Student: How does a small helical binder cover a greasy patch of tryptophan, valine and isoleucine while also suiting the charged and polar side chains around it? That is the problem at this site on a LAGLIDADG family homing endonuclease from Agrobacterium.

The target, possibly one domain of the protein: MKTWSEDAFAGYLAAMIDGEGHIEVISSCSVRIRIANTIKHTLDAMVERLGFGRVIEYARPKDKNYKRLFCLEVSNSRDIKTLFGICGTFIHMKADQMEAALAIVDRVLLEGDRIDERNRAILAAIKAGDRKQNEIAKAFGVSPQLVSHIKLGHTWATVISGHRARALGKKFPRESSQSFRLHGEPT

The starting minibinder, 64 residues long: MSLKELFDEVIRQAILDDDAYDMTRGMPPPDAIAYIAKEYFGVELNDEELKQMMRFYNEFAASN

Co-folded model of the target and the binder:
Amino acid sequence: MKTWSEDAFAGYLAAMIDGEGHIEVISSCSVRIRIANTIKHTLDAMVERLGFGRVIEYARPKDKNYKRLFCLEVSNSRDIKTLFGICGTFIHMKADQMEAALAIVDRVLLEGDRIDERNRAILAAIKAGDRKQNEIAKAFGVSPQLVSHIKLGHTWATVISGHRARALGKKFPRESSQSFRLHGEPT
Amino acid sequence: MSLKELFDEVIRQAILDDDAYDMTRGMPPPDAIAYIAKEYFGVELNDEELKQMMRFYNEFAASN
Repeated sequence: MKTWSEDAFAGYLAAMIDGEGHIEVISSCSVRIRIANTIKHTLDAMVERLGFGRVIEYARPKDKNYKRLFCLEVSNSRDIKTLFGICGTFIHMKADQMEAALAIVDRVLLEGDRIDERNRAILAAIKAGDRKQNEIAKAFGVSPQLVSHIKLGHTWATVISGHRARALGKKFPRESSQSFRLHGEPT
Repeated sequence: MSLKELFDEVIRQAILDDDAYDMTRGMPPPDAIAYIAKEYFGVELNDEELKQMMRFYNEFAASN
């Protein structure tokens, strides 16, 4: 797969999704793409070529002589958008499912950008120090508890990204103008 | 597995698993916890359990 043309890989990826893939709507705000196969090294090569996703192994009944079953999984909204940007024009059997998934993904990414911008503005209002926190909450249409969490850095994204950067041995990323990373943002 | 042990595992997944991190980073804490508990550990938290998870989260976040 490393030496394949872009079109050859896109066609193969689309055929794998149409034949073996699952485009799963998990909720109104999350999508998951899965490609199941008994041949792990093929799925590993797809992940290597994509640069995202992961290969997991399904649990199988131990009292049956089943082959091992593996799954390429893509759950990140930006990665799903990139995935369909590569192969979407070649998807036929699941085109309607892909379109429904992209509508969710696009809304999630837009809502994430909006929330990041709002929370940045809330933090700026806190730092300006010219309004009470309850006045800031009212002005932005949010709970006073959310303003307090932003002030203290206790939002899920802030808490988890800080711990993740330390655990992975990486500096805190500066990948965009959105400094808080409150949603499933691209790597 | 105790509820505290489940909380600790939920946090570990959110930190170390790329898909858990990416899926949940836009969620409020109770939604993120419930998502990972269900999807990664097969546990559907009831309202009382989720309230206790939120107490664990508030302590975790404050103890940075």

Tutor: The structures, and every judgment of whether binding rises, falls or holds, are computed rather than measured. At the start, binder I11, A14, T24, P29, A32, I33 and Y57 gather around target W156. Binder D18 and D19 form salt bridges with target R164 and R54, respectively. Each mutant is made from the best design so far, the template, and compared with it.

Student: What does E39Q+Y40L do in the binder's helix 3?

Tutor: It is predicted to be harmless, with no gain, so the template stays. E39 only grazes target I26 and Y40 has no steady partner, so there may be little to lose. The mutant's placement is too uncertain to describe new contacts.

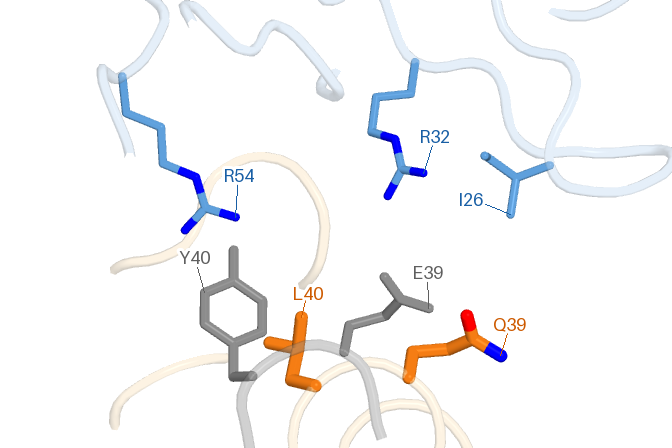
E39Q+Y40L is shown with target I26, R32 and R54, with old side chains in gray, new ones in orange and target residues in blue. The close-ups each come from a single predicted structure, whose polar contacts are dashed; the text follows the consensus of the predictions, so the two can differ.

Student: And R25K, in the loop after helix 2?

Tutor: Predicted affinity is about the same, and the swap is set aside. R25 hydrogen-bonds to the backbone of target R181 and rests against target H183. Lysine keeps the positive charge, but no reliable pose shows what it touches.

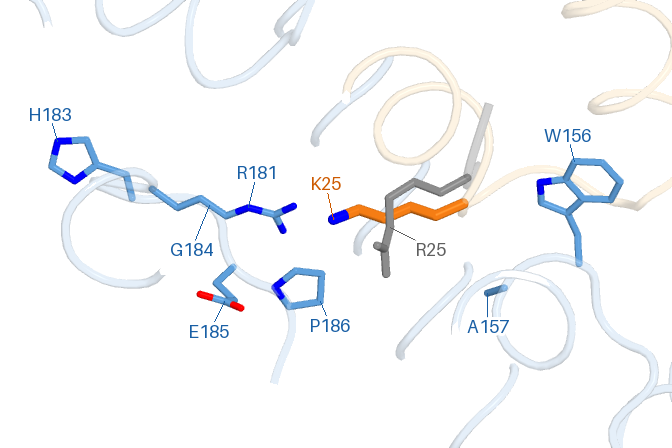
R25K is shown with target residues including W156, R181 and H183.

Student: What about D19E+E39L?

Tutor: The pair is predicted to be tolerated, leaving the template unchanged. D19, in helix 2, pairs with target R54 but also lies near the negative target E73. The binder shifts, and neither new residue holds a contact. Losing an attraction and a repulsion together may roughly cancel out.

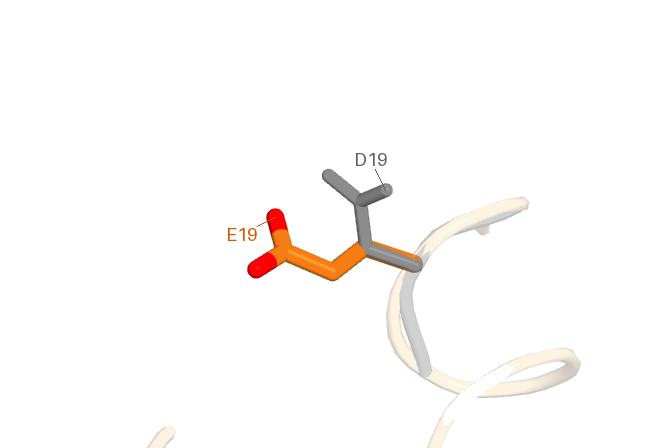
D19E is shown with the old binder laid onto the new pose and no target residue near enough to draw.

Student: Suppose helix 2 gains an acid, with M23D?

Tutor: That is expected neither to help nor to hurt, so it isn't kept. M23 lies against target S75. Aspartate is shorter and charged, but without a dependable pose its contacts are unknown.

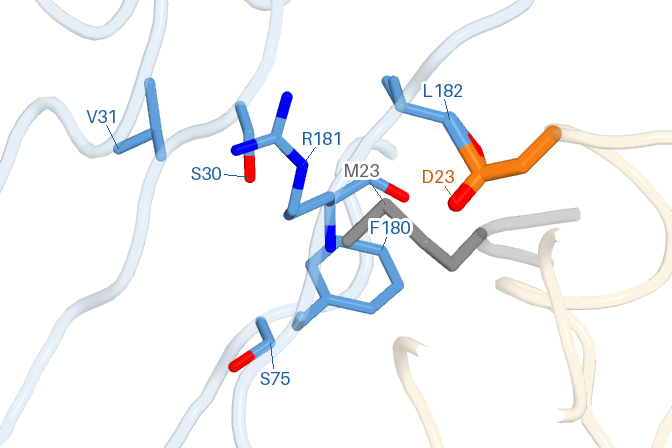
M23D is shown with target residues including S30, V31 and S75.

Student: How does A32Y+F60A fare?

Tutor: It is predicted to be harmful and is dropped. A32, in helix 3, sits against target W156, while F60, in helix 4, covers target V159 and H163. Tyrosine may crowd the first spot and alanine may leave the second bare, but the mutant cannot be placed confidently, and neither swap is isolated.

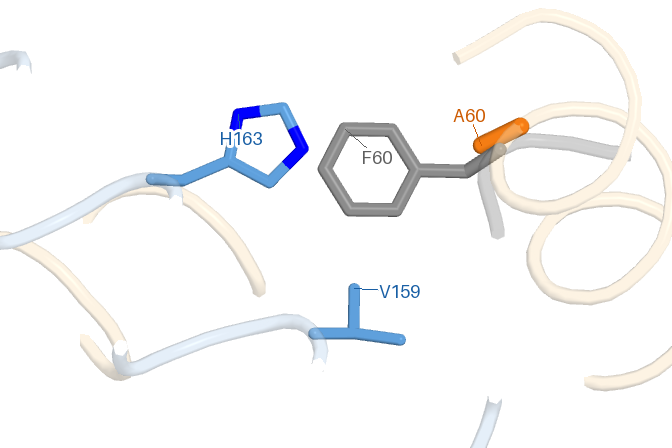
F60A is shown with target V159 and H163, the mutant laid onto the earlier pose.

Student: What happens with M23N+Y57W?

Tutor: Predicted affinity is higher, and this becomes the template. Where methionine simply leans on target S75, N23 hydrogen-bonds to the backbone of target S75 and S77 and to the S77 side chain. In helix 4, W57 gives up tyrosine's hydrogen bonds to the backbone of target H154 and W156, but spreads across target W156, V159 and I160. Either could explain the gain: an amide meeting a polar stretch, or a larger ring meeting a greasy one.

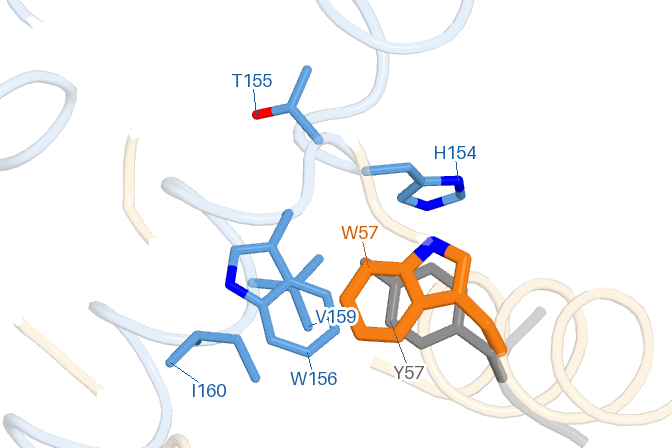
Y57W is shown with target H154, T155, W156, V159 and I160.

Student: And Y35F+K38R, both in helix 3?

Tutor: Together they are expected to hurt, so the template stands. Position 35 moves from target S30 to target C29, and position 38 loses a faint touch on target I26. Such small changes don't clearly explain the loss.

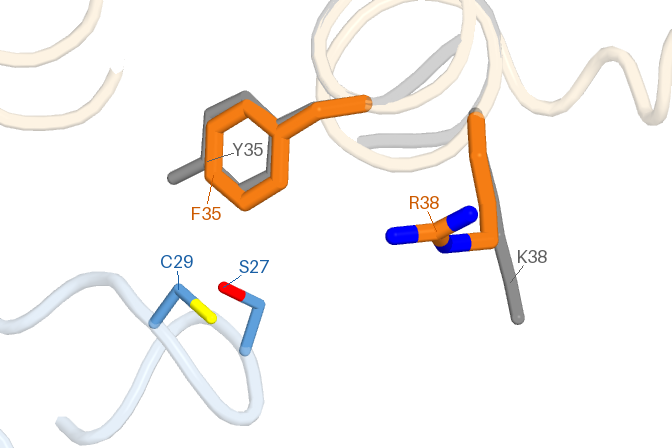
Y35F+K38R is shown with target S27 and C29, the old binder laid onto the new pose.

Student: What if the pairing is D19A+K38R?

Tutor: That is predicted to be advantageous, and both swaps are carried forward. In the template, D19 hydrogen-bonds to target N76 but sits near the like-charged target D79. Alanine sheds both interactions. The binder shifts, R38 forms a salt bridge with target E111, and binder D18 gains one with target R54, though binder N23 and T24 lose some contacts. Better charge matching is a plausible cause, but K38R also appears in the previous mutant, so it is no guarantee of a gain.

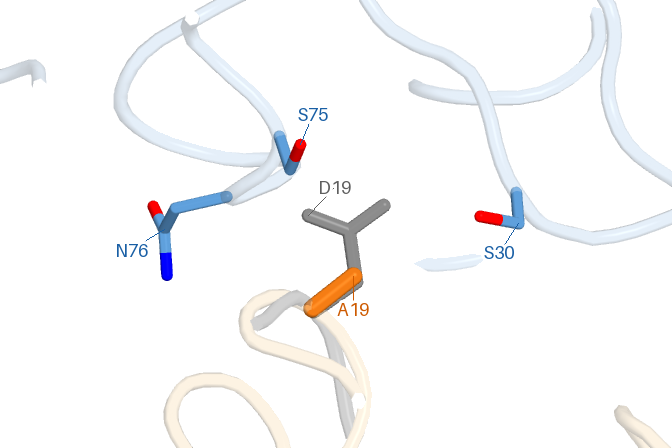
D19A is shown with target S30, S75 and N76, the old binder laid onto the new pose.

Student: What comes of K4R+R25K?

Tutor: It is predicted to be helpful and becomes the template. Position 4, in helix 1, has no steady target contact either way. K25 brushes target W156 and A157 as arginine does, adding target N76, and binder T24 settles back against target W156. The contacts explain little, and R25K alone is neutral in the starting design.

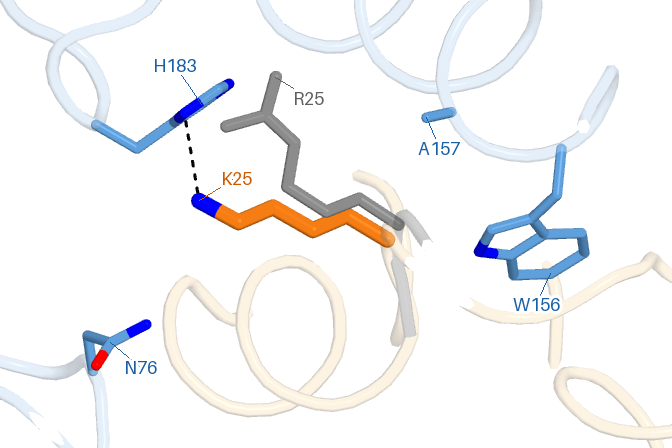
R25K is shown with target N76, W156, A157 and H183.

Student: How about two threonines, L16T+A19T?

Tutor: Predicted affinity is far lower, so neither stays. Position 16, in helix 1, loses its light touch on target A167, and position 19 leaves target S30. The binder shifts, taking its P28 away from target L146, H149 and I150. Threonine branches close to the backbone and suits helices less than leucine or alanine does, which may unsettle this region.

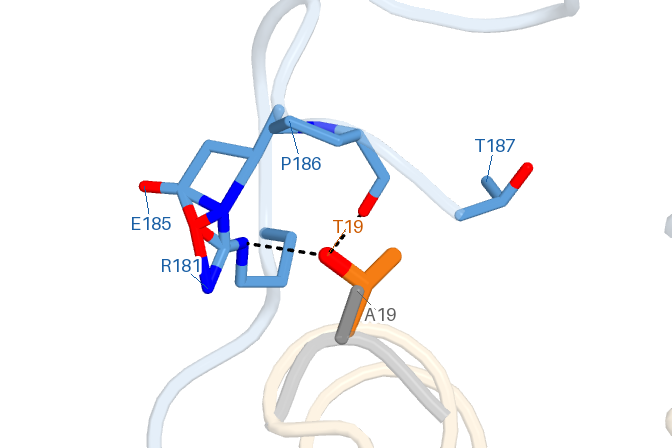
A19T is shown with target R181, E185, P186 and T187, the old binder laid onto the new pose.

Student: And A14I+W57L, which keeps both positions hydrophobic?

Tutor: It is predicted to be severely damaging and is discarded. A14, in helix 1, and W57 both fit against target W156 and I160. No trustworthy pose emerges, but isoleucine may be too bulky for one space, or leucine too small for the other.

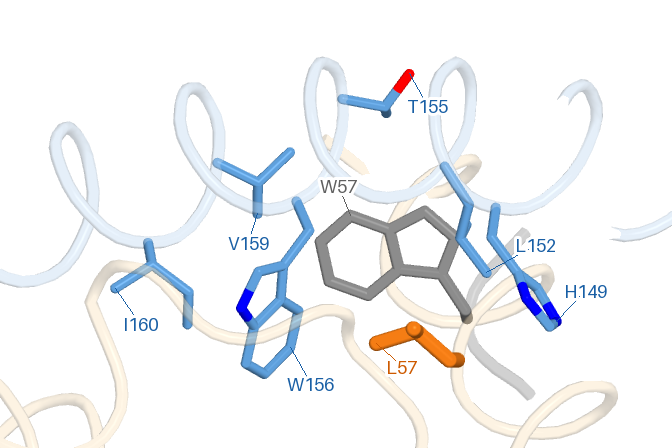
W57L is shown with target residues including W156, V159 and I160.

Student: What does S2T+K25R do?

Tutor: It is expected to hurt badly, and the template stays. Position 2, near the binder's start, has no steady contact before or after, and R25 merely loses the brush with target N76. This fits a preference for lysine in this template, but S2T comes along too, and the contacts don't account for so large a drop.

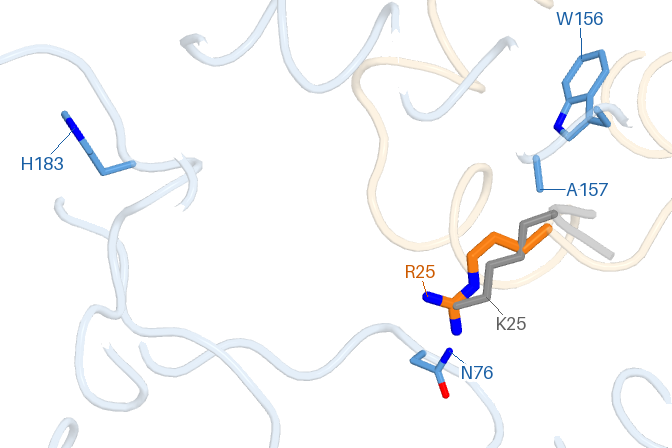
K25R is shown with target N76, W156, A157 and H183.

Student: Then I11L+N23A?

Tutor: The pair is predicted to be very harmful and isn't kept. In helix 1, I11 nestles against target W156, which leucine only skims. Alanine loses N23's hydrogen bond to target S77 and its contact with target V108. The binder also shifts, breaking the bridge from its D18 to target R54. Either swap could be removing an anchor.

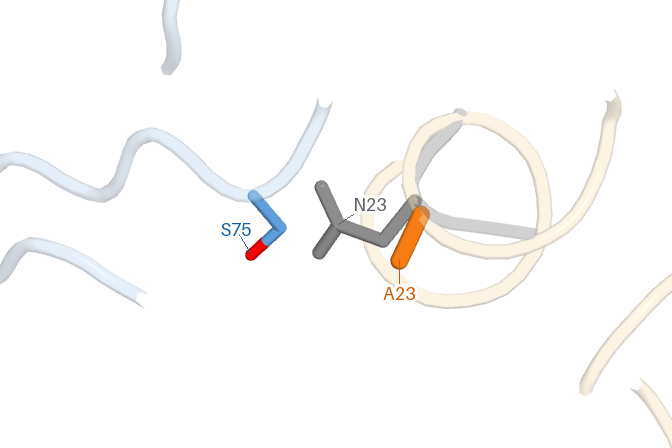
N23A is shown with target S75, the old binder laid onto the new pose.

Student: What about Y21K+M54A?

Tutor: Predicted affinity is lower, so the template holds. Y21, in helix 2, lies across target I160, S161 and R164. Lysine loses the serine contact and brings a positive charge toward that arginine. In helix 4, alanine loses M54's contact with target Q145. Thinner packing at either place may be responsible.

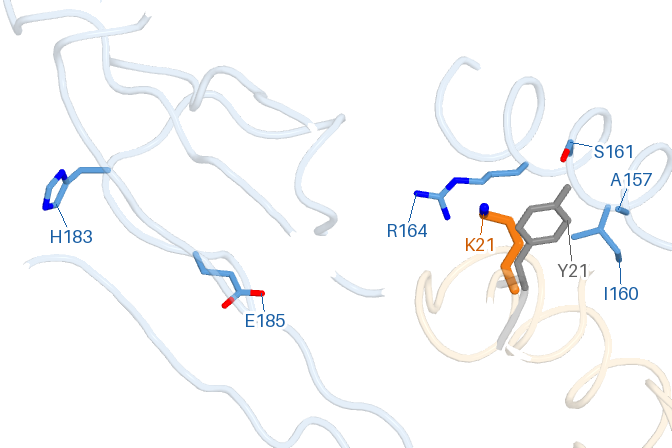
Y21K is shown with target residues including I160, S161 and R164.

Student: How does Y35F+N58K turn out?

Tutor: It is expected to help, and both swaps join the template. Either ring at 35 rests on target E111, and position 58, in helix 4, has no steady partner. The new contacts arise elsewhere: binder Y40 meets target S27 and hydrogen-bonds to target S30, and binder A61 meets target V159. The benefit may be indirect, and since Y35F also occurs in a losing pair, it can't take the credit alone.

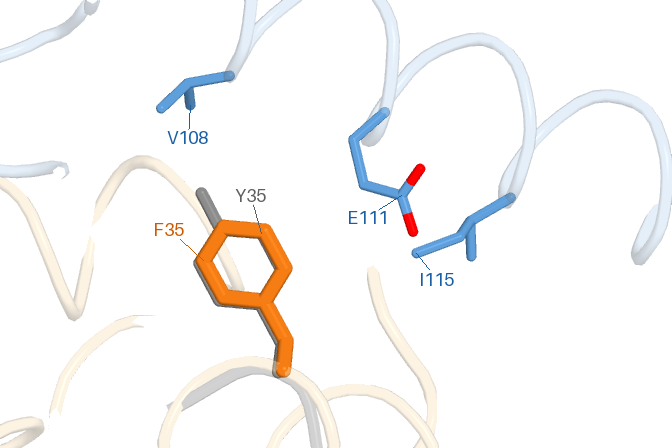
Y35F is shown with target V108, E111 and I115.

Student: And D22E by itself, in helix 2?

Tutor: Predicted affinity is higher, making this the template. Aspartate just touches target N76. Glutamate reaches target S75 too, and makes both backbone and side-chain hydrogen bonds with N76. The charge is unchanged, so the extra reach probably matters, apparently outweighing some packing lost by binder Y40 and M54.

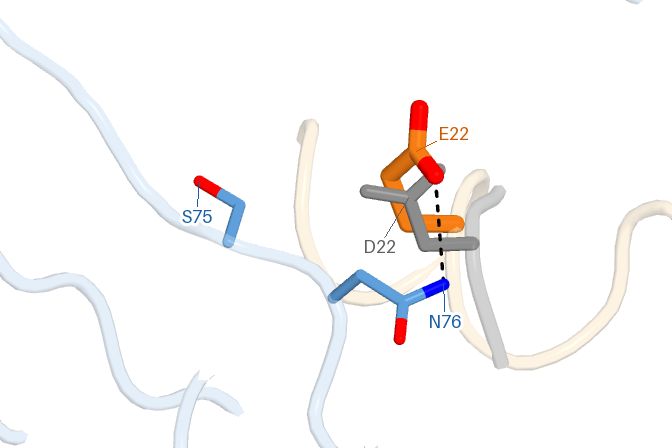
D22E is shown with target S75 and N76.

Student: What does D18L do in the same helix?

Tutor: It is predicted to be highly damaging and is rejected. D18 forms salt bridges with target R54 and R164, despite lying near target E73. Leucine can form neither and lies against target A157 and I160 instead. The binder shifts, and its A14 and I15 lose contacts. The carboxylate seems to hold the binder in register in a way that added grease cannot.

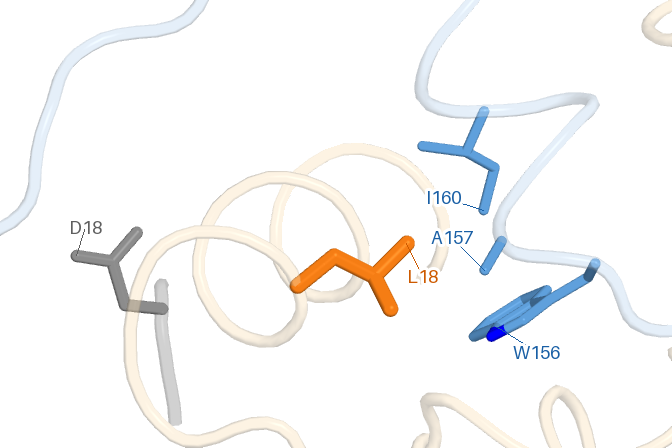
D18L is shown with target W156, A157 and I160, the old binder laid onto the new pose.

Student: Which design comes out best overall?

Tutor: The one carrying K4R+D19A+D22E+M23N+R25K+Y35F+K38R+Y57W+N58K. Its predicted affinity is far higher than the starting design's, and its interface is modelled with confidence.

Its sequence: MSLRELFDEVIRQAILDDAAYENTKGMPPPDAIAFIAREYFGVELNDEELKQMMRFWKEFAASN

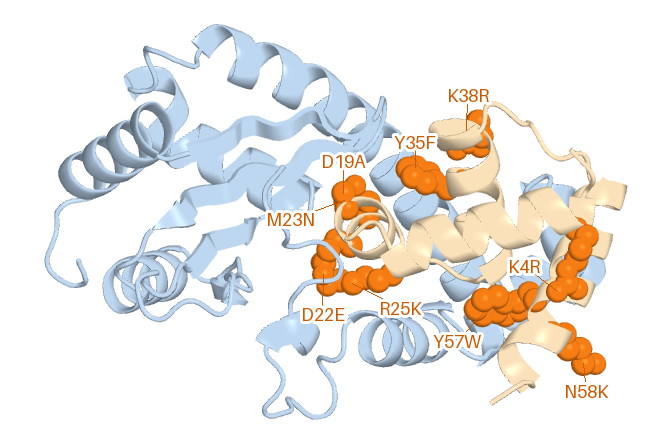
The final complex is shown with the target in pale blue, the binder in pale orange and side chains that differ from the start as orange spheres.

Student: So what does this target want from a binder?

Tutor: The predictions favor a closely fitted hydrophobic cradle for target W156, V159 and I160. The binder supplies small residues at 14 and 32, a broad ring at 57, and further packing from Y21, P29, I33, I36 and F60.

Around that core, they favor matched polar partners. The clearest evidence, from single swaps, supports binder D18 between target R54 and R164, and binder E22 reaching target N76. Paired swaps suggest an amide at 23 for target S77, a small uncharged residue at 19, and arginine at 38 where the pose lets it meet target E111. Lysine at 25 also seems preferred, for unclear reasons.

The predictions argue against replacing polar anchors with hydrocarbon, and, less directly, against enlarging the core's alanines, shrinking its rings or putting threonines at 16 and 19.